Designing a minibinder against a MarR family regulator

The target is a DNA-binding MarR family transcriptional regulator from Actinomycetospora.

Target sequence: MAEDVGSLALSLHRALALVGAQVEAITAREGVPLPHWLVLAALAADGDLAMGDLVAGTGLNDSTLTRVVDRLATSGLVYRGVDPADRRRVRVSLSDRGRALHVRLAPDVEAVERGLVEDAPVPVVALGHLRPSGDEAGTRAR

Starting binder sequence: GIEQFEAESKSGEPYMVQIVYGNDPEEEELAEEAGTPLALYKIFKIPEDGFLNDPVEKVEHVPAETVYEKVEAFLQA

Backbone model:
């Protein structure tokens, strides 16, 4: 239950491991590790995002995020570009190939996630309201 | 954090510089051993269409205090 406050971090850690393993079992069919999938899913849900928005939206640390974006760009799954509204910012976009990959995997990922939510003793929507300061991350694609 | 800015080479070519100050656990351990904060930096050539290809320069695990000097050295070459 959400009221098991004394072990919240432990419970969330275990939940991440469970959900992550289930999702990664699907994304591995295309050679996509979980952190890479999180970036692709964020871009699919929200469109082009600045690097700072990706950090906030995925929960990845800065070093991990930049390495993931590098790998995705090298693989042709995302583009990086100078933000036309602020040339001191880099924006990241799905390529056509990245969008196609997301389309191929998303239904199976969503089905697994839906199954885990239906069997979960806690309301998953409530977890989406746990946020880093100053960002709206809880509406990302599921 | 991630710091990004546009800079020009000696010949006036535009580049995007990206500096990442790590909080990856591996980088924290390396910084403790080095006795100074570490960073990585990447330098991208900016073509006319604004899309950034792979970095032309990528250097990891450098003392954060040296990054601007190293970036400037690249741009002046």
């Amino acid at each position: 239950m959400a009221e098991d406050v004394g072990s919240l971090a432990l419970s969330l850690h275990r939940a991440l491991a469970l959900v992550g393993a289930q999702v990664e079992a699907i994304t591995a069919r295309e050679g996509v590790p979980l952190p890479h999938w999180l970036v692709l899913a964020a871009l699919a849900a929200d469109g082009d995002l600045a690097m700072g928005d990706l950090v906030a939206g995925t929960g990845l640390n800065d070093s991990t995020l930049t390495r993931v974006v590098d790998r995705l760009a090298t693989s042709g799954l995302v583009y990086r570009g100078v933000d036309p509204a602020d040339r001191r910012r880099v924006r990241v976009s799905l390529s056509d190939r990245g969008r196609a990959l997301h389309v191929r995997l998303a239904p199976d990922v969503e089905a697994v996630e839906r199954g885990l939510v239906e069997d979960a003793p806690v309301p998953v929507v409530a977890l989406g309201h746990l946020r880093p300061s100053g960002d709206e991350a809880g509406t990302r694609a599921r | 954090g991630i710091e990004q800015f546009e800079a020009e080479s000696k010949s006036g070519e535009p580049y995007m510089v990206q500096i990442v100050y790590g909080n990856d656990p591996e980088e924290e351990e390396l910084a403790e051993e080095a006795g100074t904060p570490l960073a990585l930096y990447k330098i991208f050539k900016i073509p006319e269409d604004g899309f950034l290809n792979d970095p032309v320069e990528k250097v990891e695990h450098v003392p954060a205090e040296t990054v601007y000097e190293k970036v400037e050295a690249f741009l002046q070459a």

Every structure and every effect on binding described here is a model's prediction, and none has been measured.

What happens when the binder takes Q4N and N53W together? The design comes out behind the starting binder in the prediction. Originally, Q4 on the first strand rests against the target's V90, and N53, in a loop, makes a backbone hydrogen bond to the target's R80. The mutant cannot be placed reliably on the target, and either the shorter amide or the bulky tryptophan could be responsible.

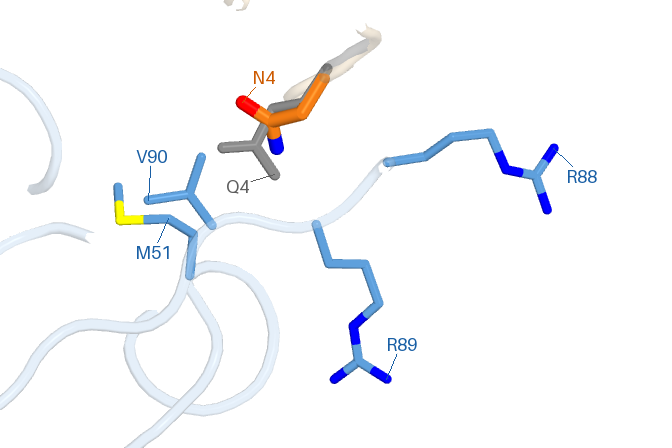
Q4N, overlaid on the earlier pose near target M51, R88, R89 and V90, with the old side chain gray, the new one orange and target residues blue. Each close-up shows one of several predicted models, with close polar atoms joined by dashes; the text follows the consensus of the predictions, so the two can differ.

How does L52I fare? It is predicted to weaken binding. The binder's L52 sits in a loop, forms a backbone hydrogen bond with target R80, and packs against R80, G81, V82 and V90 on the target's strands. With isoleucine, the binding position becomes uncertain. It is just as hydrophobic as leucine but branches closer to the backbone, so shape probably matters here.

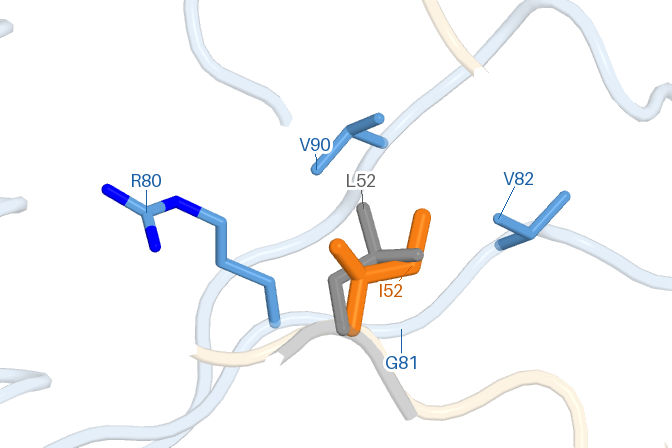
L52I beside target R80, G81, V82 and V90.

What about F44L, on the binder's third strand? This mutation is predicted to be deleterious. F44 lies against the target's R80, while the leucine version has no dependable pose. An aromatic ring offers arginine a broad, flat face, which leucine may be unable to replace.

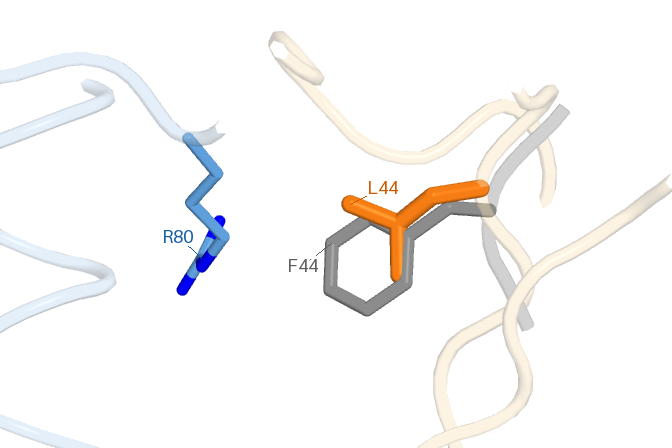
F44L next to target R80.

What do I2N and E27Q do as a pair? They fall behind in the prediction, with no clear placement on the target. I2, on the binder's first strand, packs against target M51, D62 and T66, and E27, in its first helix, forms a salt bridge with target R67. The pair gives up both a hydrophobic side chain and a negative charge, and either loss could matter.

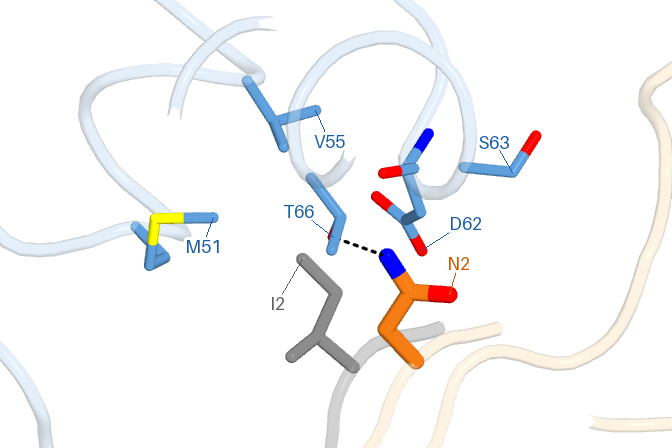
I2N among target M51, V55, D62, S63 and T66.

How does the binder respond to V20R with G50Y? Predicted binding weakens. V20, on the second strand, packs against target D62 and T66, and G50, in a loop, hydrogen bonds backbone to backbone with target V82. Both replacements are much larger, but the mutant's pose is too uncertain to show whether either is crowded.

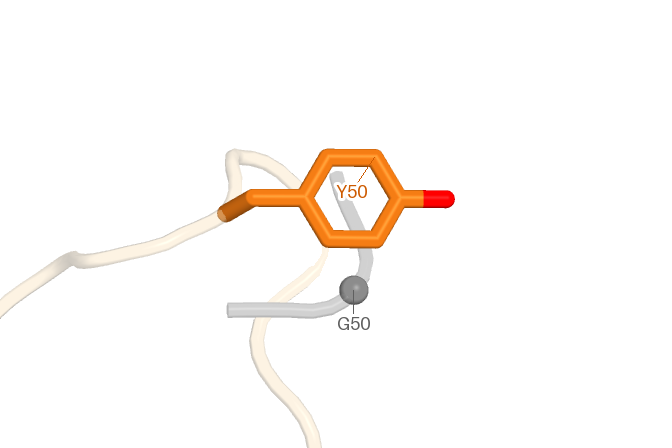
G50Y overlaid on the earlier pose, with no target residue near enough to draw.

What does L40Q change? It is predicted to be neutral, so the starting binder remains the running best. L40, on the third strand, has no consistent contact with the target, and glutamine only grazes target S63. The binder's K42 also ceases to sit near the like-charged target R80, without evident benefit. Position 40 seems peripheral.

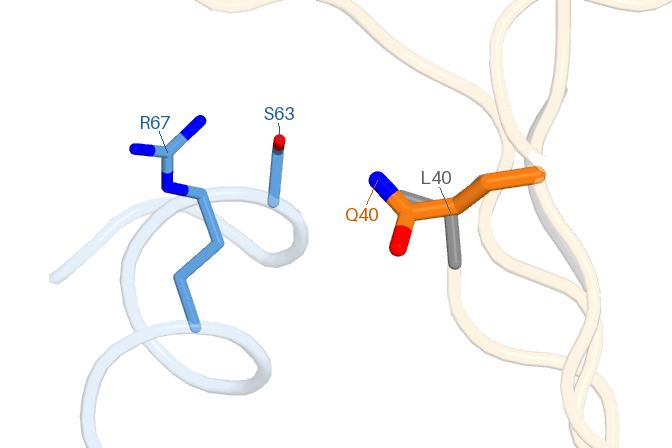
L40Q near target S63 and R67.

What is the effect of G50L? The design comes out behind in the prediction, and the model cannot settle on how it docks. Glycine's hydrogen bond to target V82 uses only the backbone, so leucine could in principle make it too. Since the design with tyrosine here also lost ground, the loop may need a backbone shape that glycine adopts most easily.

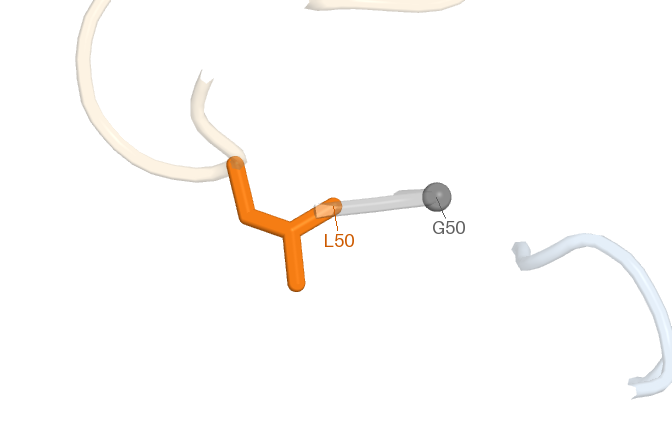
G50L overlaid on the earlier pose, with no target residue within drawing range.

How about M16Y, on the second strand? The prediction is for weaker binding. The binder's M16 packs against target V90, whereas the tyrosine variant yields no trustworthy complex. A flexible methionine may fit this spot better than a rigid ring.

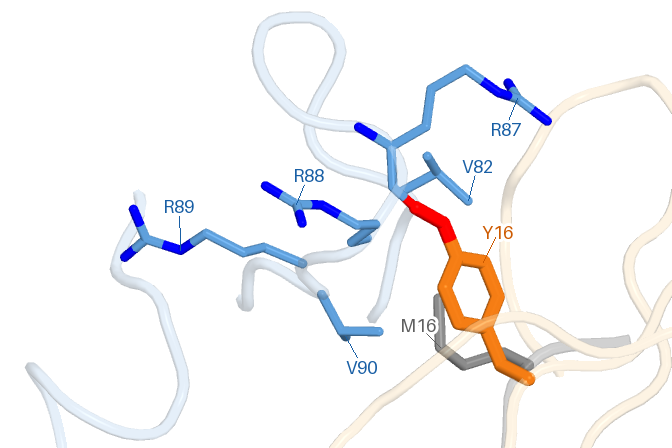
M16Y near target V82, R87, R88, R89 and V90.

Where does E27V lead? It is predicted to be deleterious, and the pose is again unresolved. Valine cannot reproduce glutamate's salt bridge with target R67. Together with the earlier design containing E27Q, this suggests that the position benefits from an acid, though valine is also a poorer helix former.

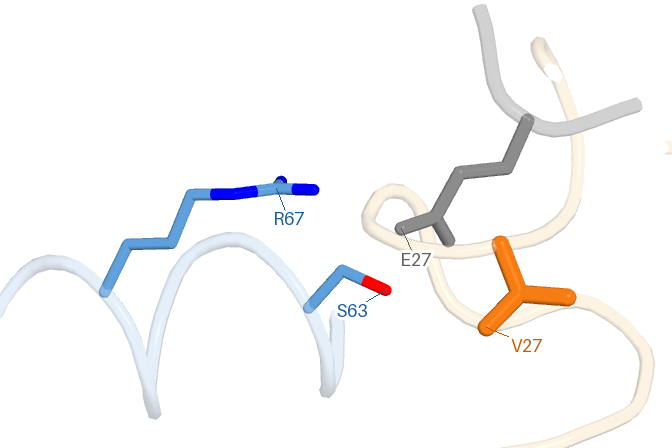
E27V overlaid on the earlier pose beside target S63 and R67.

What if F44G and L52I are combined? The pair comes out behind in the prediction, with no convincing docked arrangement. Glycine removes the ring that lay against target R80, and isoleucine alters the packing along the same target strand. L52I was already unfavorable alone, so the cost of F44G cannot be separated out.

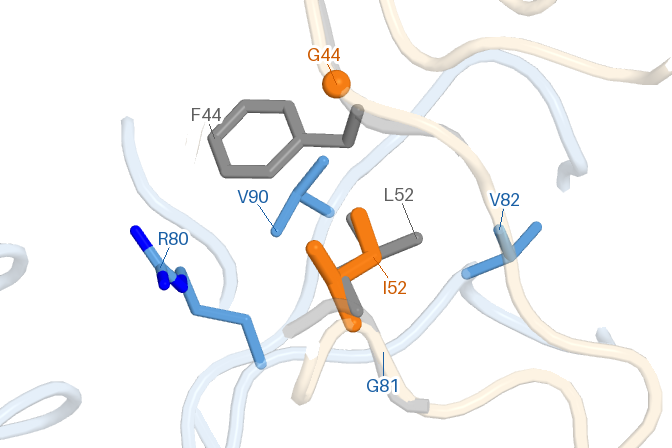
L52I and F44G overlaid on the earlier pose by target R80, G81, V82 and V90.

What does Q4M do? It comes out level with the running best in the prediction and is not kept. Methionine preserves glutamine's contact with target V90 and also reaches target M51, while the binder's N23 gains a hydrogen bond to the backbone of target D62. These additions do not translate into an advantage.

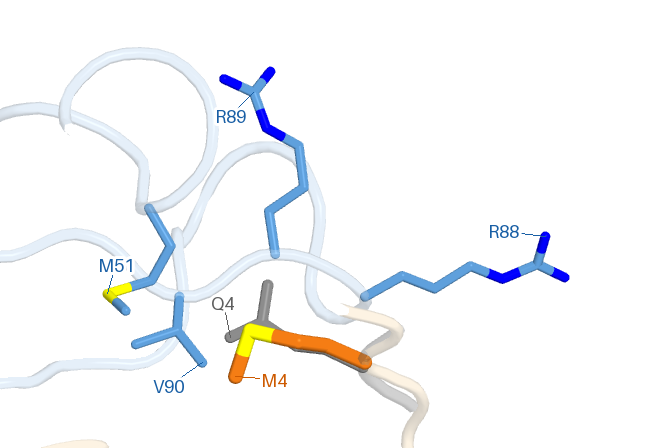
Q4M beside target M51, R88, R89 and V90.

How do E27D and F51Y perform together? They are predicted to strengthen binding, and this design becomes the running best. The shorter D27 keeps the salt bridge with target R67 and adds a hydrogen bond to target S63. Y51, in a loop, packs against target Y79 as phenylalanine did. Elsewhere on the binder, N23 bonds to the backbone of target D62, and E60 pairs with target R67. The new contacts cluster around the target helix bearing R67, but neither mutation was tried alone, so both carry forward with shared credit.

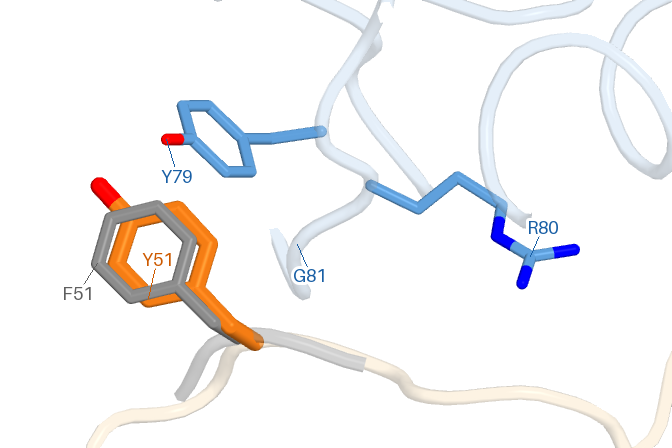
F51Y beside target Y79, R80 and G81.

What happens when Q4Y is added? It comes out ahead in the prediction and joins the running best. Where glutamine packed against target V90, tyrosine spans target M51, R88 and V90. The binder's Y51 also picks up target G81, although M16 loses target V90, V20 loses target S63, and D27 loses its salt bridge with target R67. Methionine reached M51 without a predicted gain, so the ring's breadth and its reach to R88 may be what counts.

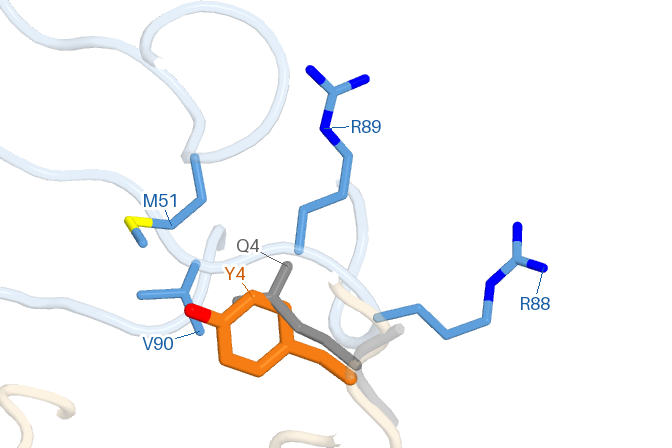
Q4Y against target M51, R88, R89 and V90.

What comes of F44Q with D54H? The design falls far behind the running best in the prediction, and its position on the target becomes unclear. Glutamine replaces the ring against target R80, and histidine replaces a loop aspartate that hydrogen bonds to target T74. Every design lacking F44 has fared worse, but D54H may contribute too.

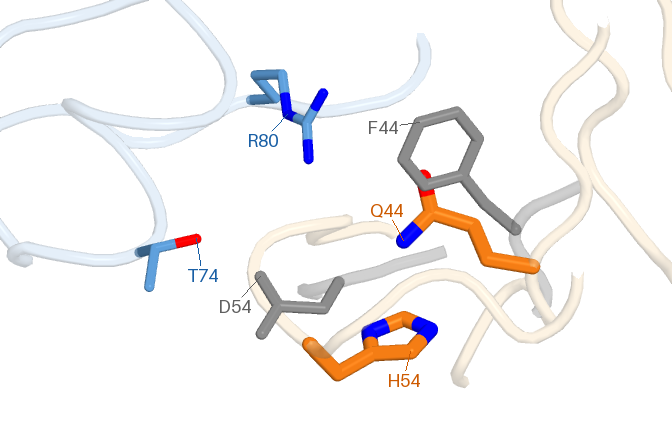
D54H and F44Q near target T74 and R80.

How does K42Y, on the third strand, turn out? It is predicted to strengthen binding greatly and is carried forward. Lysine formed a salt bridge with target D70, whereas tyrosine packs against both T66 and D70 on that helix. The binder's Q18 gains a hydrogen bond to target T66, and its E6 and V20 pack against target R87 and S63, respectively. Meanwhile, binder I2, I46 and Y51 lose their respective contacts with target T66, V82 and G81. Covering the helix with a ring seems to be worth more than an ion pair, which must compete with water.

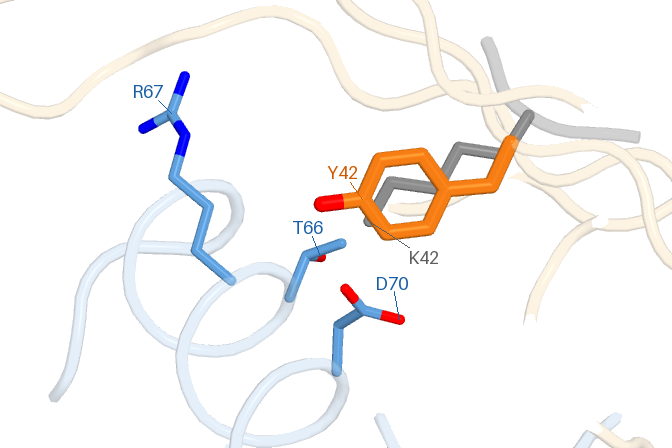
K42Y beside target T66, R67 and D70.

What about Y4A together with D24S? Predicted binding is much weaker. Alanine only brushes target R88, giving up tyrosine's packing against target M51 and V90. The loop residue D24 had packed against target N61, hydrogen bonded to target S63 and T64, and formed a salt bridge with target R67, but serine holds no lasting contact. Hydrogen bonds from binder Q18 to target T66 and from binder D54 to target T74 also disappear. Both mutations strip away contacts, so the cost cannot be assigned to one.

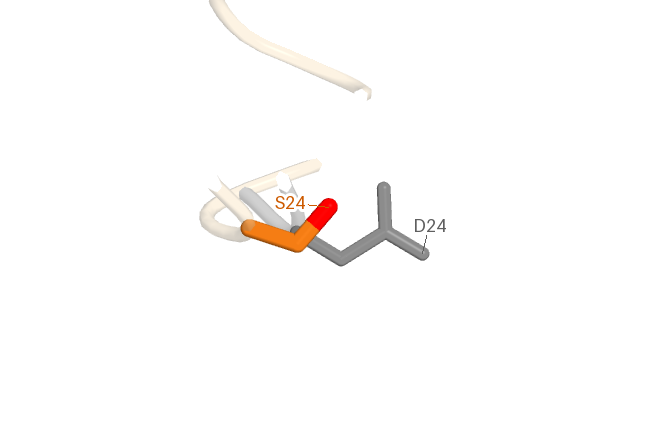
D24S, with the old binder overlaid on the new pose and no target residue close enough to draw.

What is the result of E6R with E60T? The pair is predicted to be strongly deleterious. On the first strand, arginine still packs against target R87 but turns a salt bridge into a meeting of like charges. On the fourth strand, threonine loses the salt bridge with target R67 and finds nothing stable in its place. Binder Y4, M16 and D54 also lose their respective contacts with target R88, V82 and T74. Poorer charge matching is a likely cause, though the two mutations' shares are unknown.

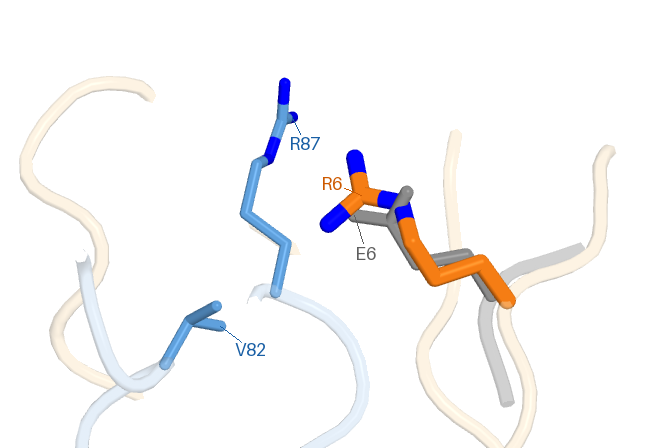
E6R near target V82 and R87.

The best design overall carries Q4Y, E27D, K42Y and F51Y. It comes out far ahead of the starting binder in the prediction, with a confidently modelled interface.

Final binder sequence: GIEYFEAESKSGEPYMVQIVYGNDPEDEELAEEAGTPLALYYIFKIPEDGYLNDPVEKVEHVPAETVYEKVEAFLQA

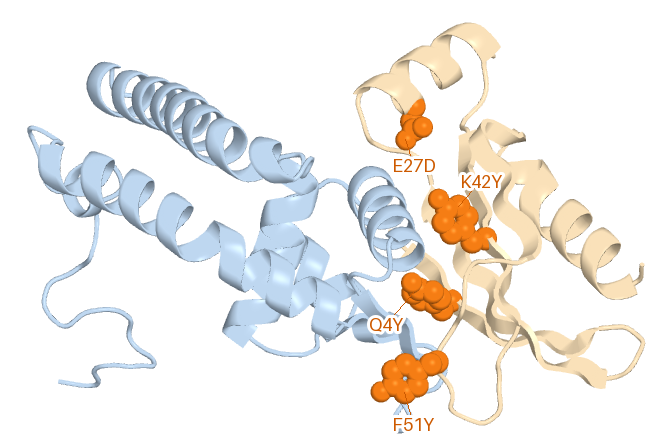
The final complex, with the target pale blue, the binder pale orange and the side chains that differ from the start as orange spheres.

The predictions favor aromatic side chains at three binder positions: tyrosine at 4 across target M51, R88 and V90, tyrosine at 42 over target T66 and D70, and phenylalanine at 44 against target R80. They also favor keeping G50 and L52, whose backbones bond to the target strand running from R80 to V82, and a flexible M16 near that strand.

Acids appear to suit the target's arginines, with binder E6 facing R87 and binder D24, D27 and E60 around R67, although most of that evidence comes from paired mutations. Binder I2, Q18, V20, N23, D54 and K58 complete the modelled contact with the target's helices, and Y51 rests on target Y79. The changes to avoid, going by the predictions, are removing those acids, putting a positive charge opposite target R87, shrinking the aromatic rings, placing tyrosine at 16, adding bulk at 50 or swapping L52 for isoleucine.